The target was tRNA-Val4 from Bacillus.

Target sequence: MKYTYRIYEGPLNTLMIELPEKISLVADLLEDDIHSNHGIQYLDKVLNRELDFLEISGNSCNLEIQADYTKILHRFYEDGENTCEIETIELKNLMLVWLAEYENHLRNRDSN

Starting minibinder sequence: MRREEKIKKKEELAEELEKMTDEEIEELIEEYLEKQKKIKKENPGPDFESTNRDPIILNIIYIIPR

Backbone model:
């Protein structure tokens, strides 16, 4: 993986992720929108060349997916830095590590 | 700065949720969902998230005027 990360528990017993500043908006995407494998399935459609381009929406973010790069827009940060780009394969890598920890987090929360 | 502000808003939301009834919380979720419908109508395309209440209530921090 190209990007370092740290996953931790924040307020409201919610899982959060720290990322390098250049891609910090990806942290908001993961926290707000990525709670199942559906995002990865959409990335794979473009990575596998089933589609040249795909635009999808989550609760907070919009993704414009290309094979090399994905553009992320956060709809609730209307001023300043509300977009970023990240390599699509690195976004998939981050989604995978995030979802593994998110599922563990939910299991621990449900056991209590 | 943005990330610190998000944490602060989550802490403030936690305090507000302790004061609210389930009905009041449902009203906040409905308000958030209505705003999302408006945004998605203006941005058509496939949607990769459901309306699962747990993740959605945490995103309410973006719409609560404070």
């Amino acid at each position: 993986m190209k990007y370092t990360y740290r996953i931790y528990e924040g307020p409201l017993n919610t899982l959060m992720i720290e990322l390098p500043e250049k891609i910090s908006l990806v942290a908001d995407l993961l926290e707000d929108d990525i709670h199942s494998n559906h995002g990865i399935q959409y990335l794979d459609k473009v990575l596998n060349r089933e589609l040249d381009f795909l635009e999808i929406s989550g609760n907070s973010c919009n993704l414009e997916i290309q094979a090399d790069y994905t553009k992320i827009l956060h709809r609730f940060y209307e001023d300043g830095e509300n977009t970023c780009e990240i390599e699509t394969i690195e976004l998939k890598n981050l989604m995978l590590v995030w979802l593994a920890e998110y599922e563990n987090h939910l299991r621990n929360r449900d056991s209590n | 700065m943005r990330r610190e502000e998000k944490i602060k808003k989550k802490e403030e939301l936690a305090e507000e949720l302790e004061k609210m009834t389930d009905e009041e919380i449902e009203e906040l979720i409905e308000e958030y969902l209505e705003k999302q419908k408006k945004i998605k109508k203006e941005n058509p395309g496939p949607d990769f998230e459901s309306t699962n209440r747990d993740p959605i209530i945490l995103n309410i921090i973006y719409i609560i005027p404070r």

All structures and binding outcomes were computed predictions, not measurements.

The first step, I60L, altered a residue in binder helix 3 that had no stable contact with the target. The modelled interaction was essentially unchanged. Leucine found no partner either, and the swap was dropped.

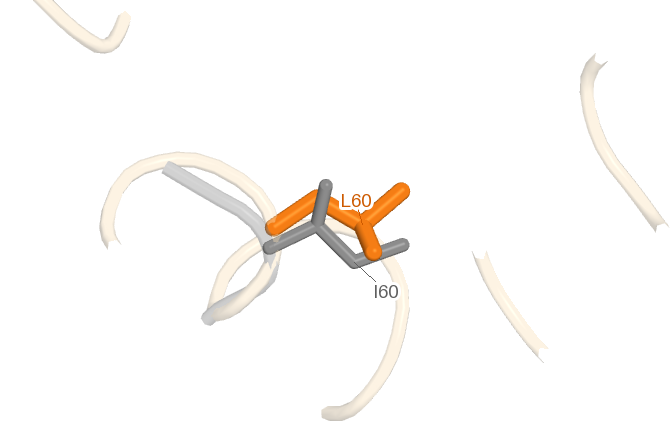
I60L, with the old side chain gray and the new one orange; target residues, blue in close-ups, are too distant to appear. In every panel, a dashed line is a polar contact in that particular model; the description keeps to bonds found in a majority of the models.

D47L replaced a binder loop aspartate that grazed target Y42 and S57. Predicted affinity stayed level, and the swap was not kept. Leucine only brushed target S57 and G58, probably burying too little surface to matter.

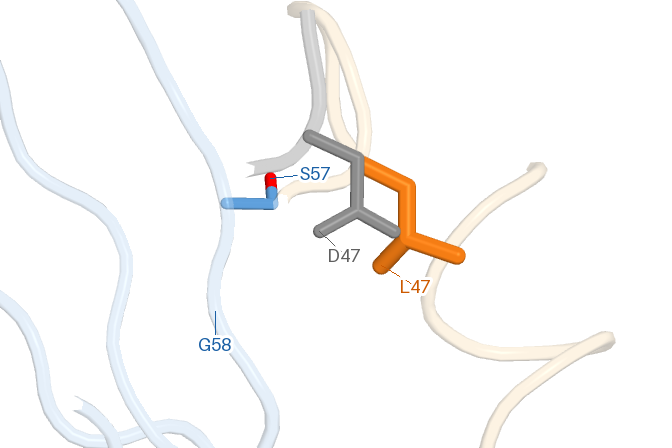
D47L beside target S57 and G58.

The next step combined L17A, D47M and F48R. Binder L17 and D47 touched the target only lightly, whereas F48 nestled among target residues including I34, Y42, I56 and L63. The variant was less likely to bind, by the model, and was discarded. It could not be placed reliably on the target. Putting a charge into a largely hydrophobic pocket was a plausible cause, although F48R was not tested alone.

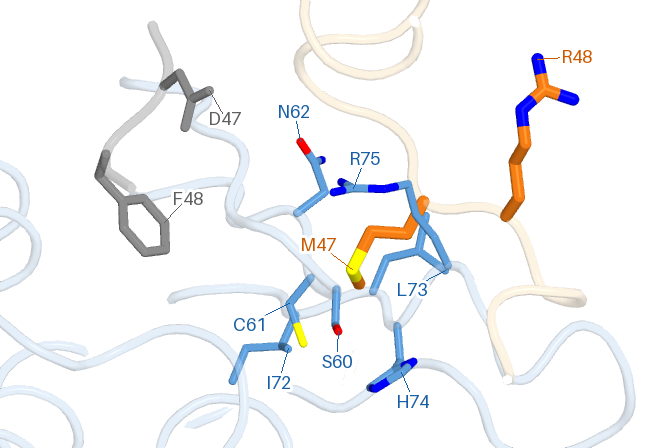
F48R and D47M, overlaid on the earlier design's pose, with target S60 to N62 and I72 to R75.

F48W put a larger aromatic ring into the same pocket. It was expected neither to help nor to hurt, so phenylalanine stayed. Tryptophan kept the same neighbours and added a hydrogen bond to the backbone of target D33, perhaps offset by binder P46 losing contact with target Y42.

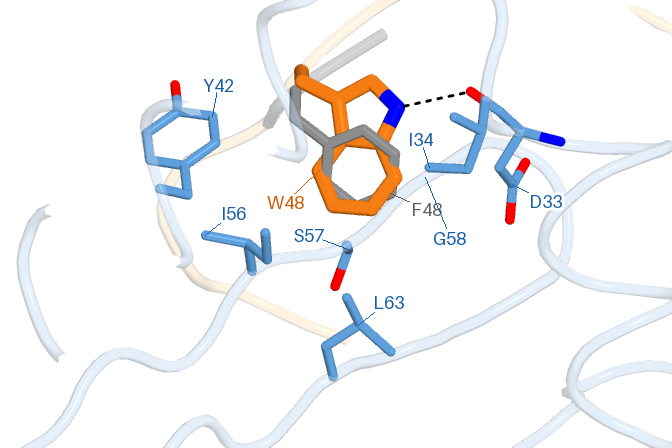
F48W among target D33, I34, Y42, I56, S57, G58 and L63.

R2H, R3K and I39R came together. Binder R2 had contacted target S24, D28 and Y77, binder R3 had formed salt bridges with target D28 and E31, and binder I39 had rested against target R75 and F76. The modelled interaction held steady, and the parent sequence was retained. H2 had no lasting contact, K3 kept only the E31 salt bridge of the original pair, and R39 sat near the like charge of target R75. The contacts did not explain why these changes cost so little.

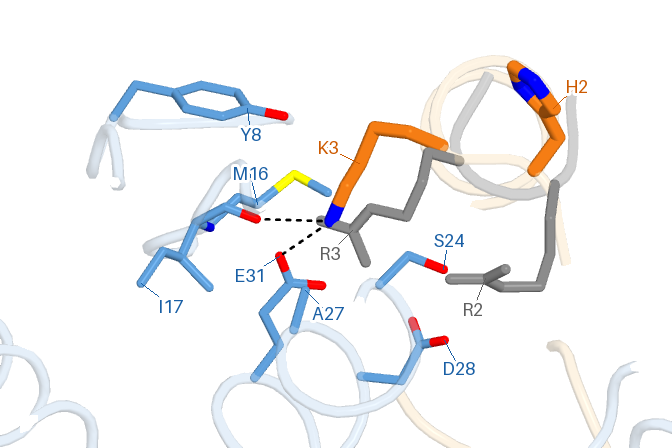
R3K and R2H near target M16, I17, S24, D28 and E31.

E49S shortened a binder loop residue that lacked a consistent partner. The swap was expected to enhance affinity and entered the parent sequence. Serine lay against target G58 and N59 and hydrogen-bonded to the latter, as binder K40 now did too. A small polar side chain seemed to suit this close approach to the target's loop.

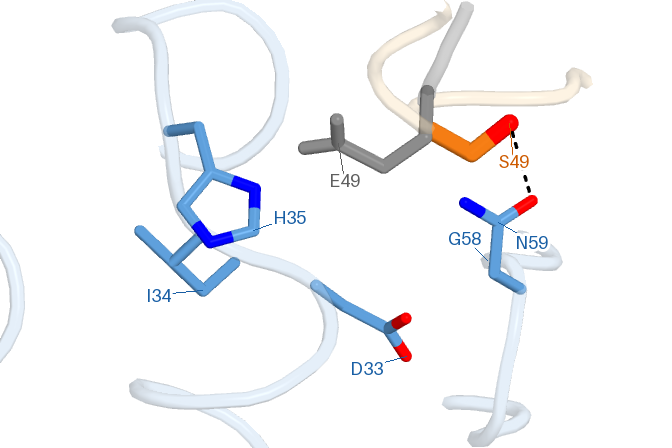
E49S with target D33, I34, H35, G58 and N59.

The following step introduced K10L, N43Y and S50E. Binder K10 had touched target P11 and hydrogen-bonded to target T14. In the binder loop, N43 had hydrogen-bonded to target N62, and S50 had contacted target H35 and N59. The modelled interaction got much stronger, and all three swaps were carried forward. L10 met the nonpolar target residues P11 and M16, Y43 lay against target N62 and R75, and E50 hydrogen-bonded to target S36 and H38. Both added burial and new polar contacts may have contributed, but no single swap could be credited.

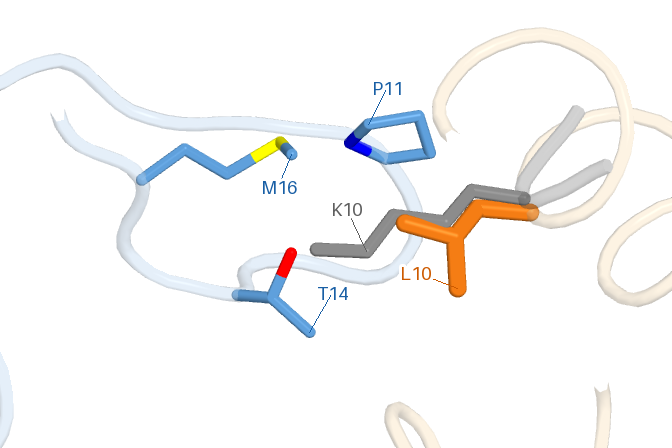
K10L with target P11, T14 and M16.

G45F gave a side chain to a binder loop glycine that only skimmed target E55. By the model, this design was more likely to bind, and it became the parent sequence. The ring covered target strand residues E55, I56 and S57, while binder F48 gained contacts with target H38 and G39. Phenylalanine probably buried more of the strand and helped seat the loop.

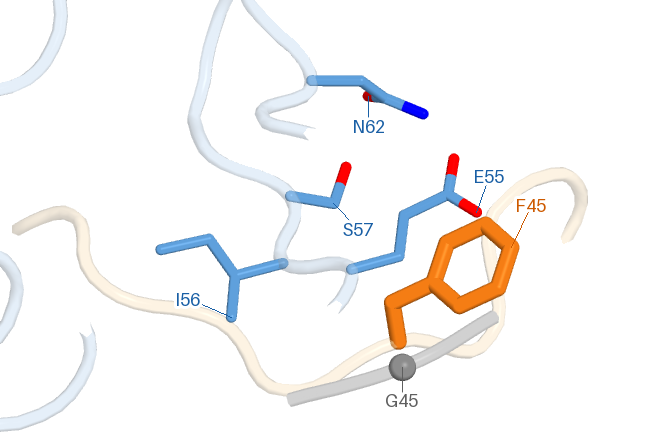
G45F with target E55, I56, S57 and N62.

S49L replaced the binder serine, which by now hydrogen-bonded to the backbones of target D33 and N59. A large reduction in affinity was expected, and serine was kept. Leucine still touched target G58 and N59 but made neither bond, and binder Q36 and K40 lost contacts with target N59. Together with the earlier glutamate, this suggested that the site favored a small hydrogen-bonding side chain.

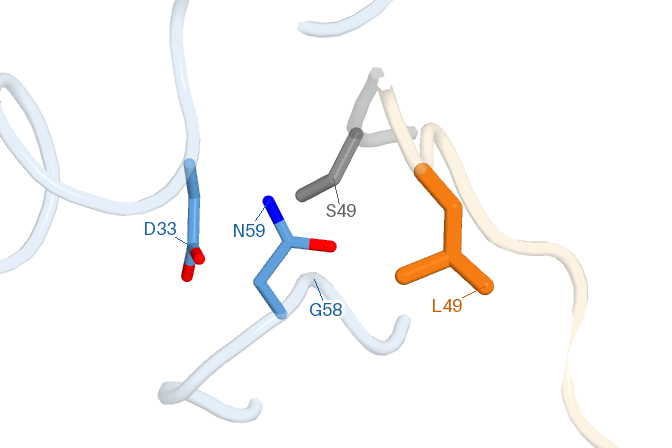
S49L with target D33, G58 and N59.

R3P, Q36V and Y62T were made in one step. Binder R3 had paired with target D28 and E31, binder Q36 had hydrogen-bonded to the backbone of target N59, and binder Y62 had done so with target D32, H74 and Y77. The set was expected to hurt badly and was rejected. Proline lost the salt bridges, valine lost the hydrogen bond, and threonine reached only target D32 and F76. Each swap removed polar contacts, so their shares of the damage could not be separated.

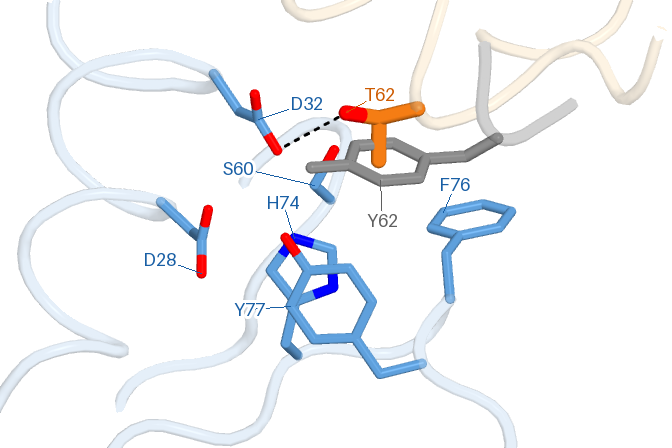
Y62T with target D28, D32, S60, H74, F76 and Y77.

L13A trimmed a leucine in binder helix 1 that leaned on target L12. The modelled interaction got far weaker, leaving the parent sequence in place. Alanine made no stable contact, and binder L17 also lost touch with target L12. The larger side chain was probably needed to maintain a hydrophobic cluster around that residue.

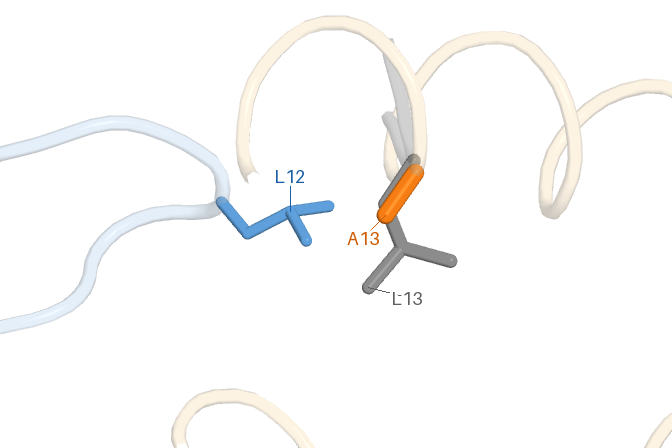
L13A beside target L12.

N59A removed an amide in binder helix 3 that hydrogen-bonded to the backbone of target D32 and touched the target's own N59. The model rated this variant much less likely to bind, and it was set aside. Alanine made only glancing contact with target L12 and T14, while binder I56 newly met target N13 and T14. Losing the hydrogen bond may have let the helix shift.

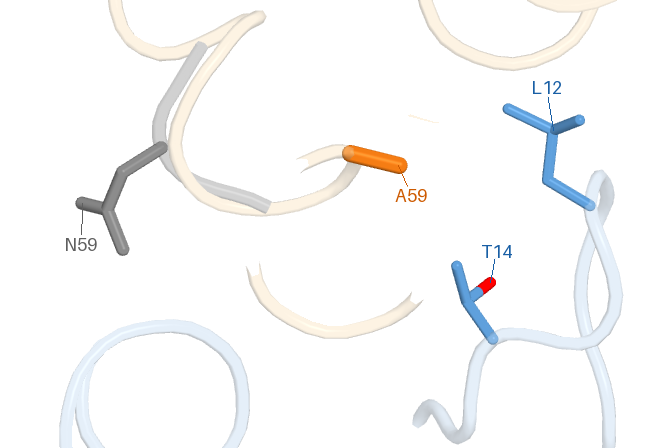
N59A near target L12 and T14, with the old binder overlaid on the new pose.

E11V changed a glutamate in binder helix 1 that rested against target P11. It was expected to reduce affinity sharply and was not adopted. Valine still touched P11, so the local contact did not explain the result. Binder R2 and L17 lost contacts, possibly because a β-branched residue, less suited to a helix, disturbed this segment.

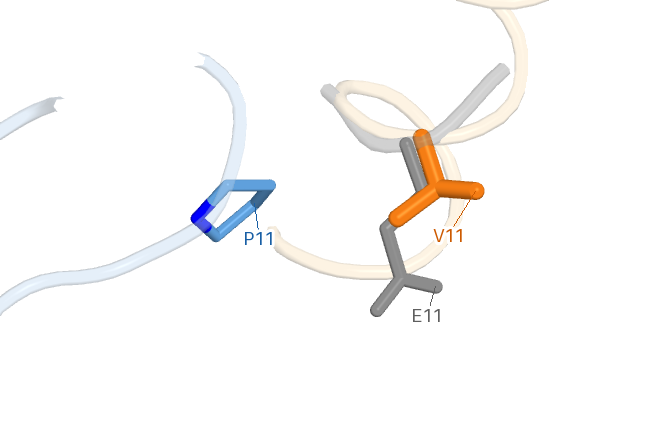
E11V beside target P11.

Y62W enlarged the binder tyrosine that lay among target D32, S60, H74, F76 and Y77. Binding was about as likely as before, by the model, and tyrosine remained. Tryptophan kept the hydrogen bond to target D32 and still lay against target H74, F76 and Y77. A broad aromatic face thus seemed more important than tyrosine's other hydrogen bonds.

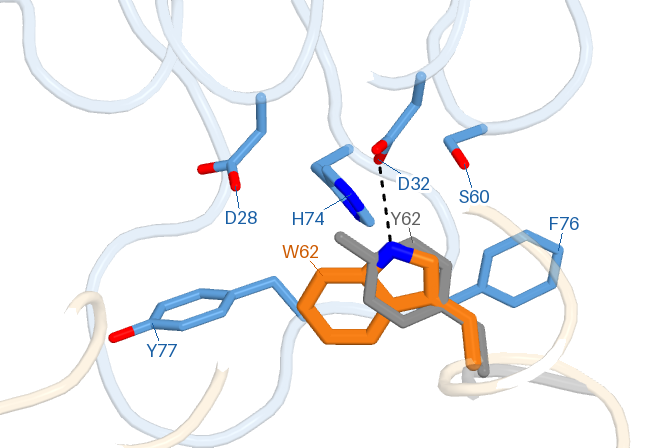
Y62W with target D28, D32, S60, H74, F76 and Y77.

P55T exchanged a proline in binder helix 3 that touched target H35. Expected affinity hardly moved, and the parent sequence stood. Threonine preserved the contact, which apparently did not require the proline ring.

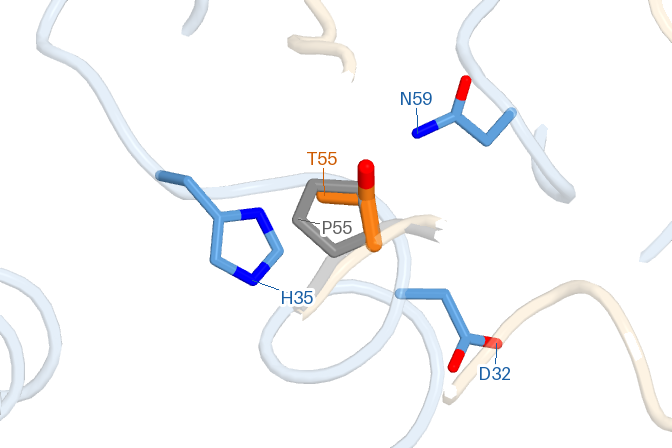
P55T with target D32, H35 and N59.

F45P replaced the binder phenylalanine covering target E55, I56 and S57. The modelled interaction became much weaker, and the swap was rejected. Proline scarcely reached target S57, neighbouring loop contacts rearranged, and binder Q36 and K40 lost hydrogen bonds to target N59. Lost aromatic surface and a constrained backbone probably both played a part.

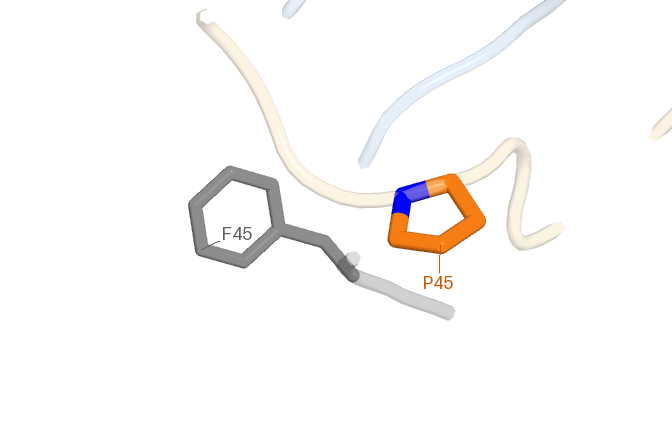
F45P, with the old binder overlaid on the new pose and no target residue near enough to appear.

The best design carried K10L, N43Y, G45F, E49S and S50E. Its interface was predicted with confidence, and its modelled interaction was far stronger than that of the starting design.

Final sequence: MRREEKIKKLEELAEELEKMTDEEIEELIEEYLEKQKKIKKEYPFPDFSETNRDPIILNIIYIIPR

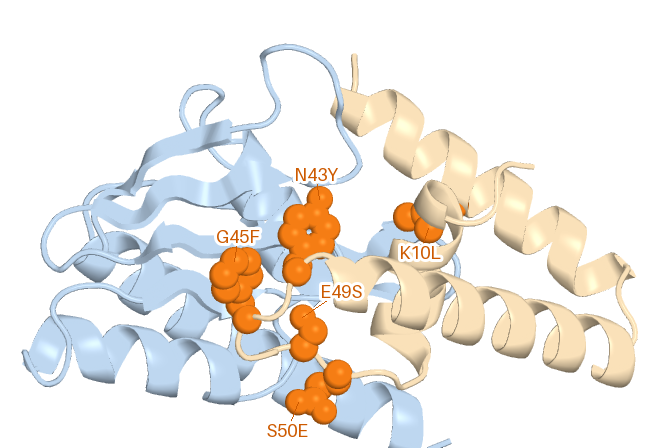
The final complex, with the target pale blue, the binder pale orange and side chains that differ from the start as orange spheres.

Overall, the predictions favored a binder loop with phenylalanine at 45 over the target's E55 to S57 strand, phenylalanine or tryptophan at 48 in the hydrophobic pocket, and a small hydrogen-bonding serine at 49. Binder L10, Y43 and E50 were favored as a group. In the binder's helices, the predictions favored leucine at 13 against target L12, glutamate over valine at 11, asparagine at 59 to bond with the target backbone, and an aromatic hydrogen-bond donor at 62. Basic binder residues at 3 and 6 faced the target's acidic patch of D28, E31 and D32.

The swaps to avoid, by the model, were E11V, L13A, F45P, S49L and N59A, along with the combinations containing F48R or R3P, Q36V and Y62T. Binder positions 47, 55 and 60 tolerated the single swaps tried but offered no predicted gain.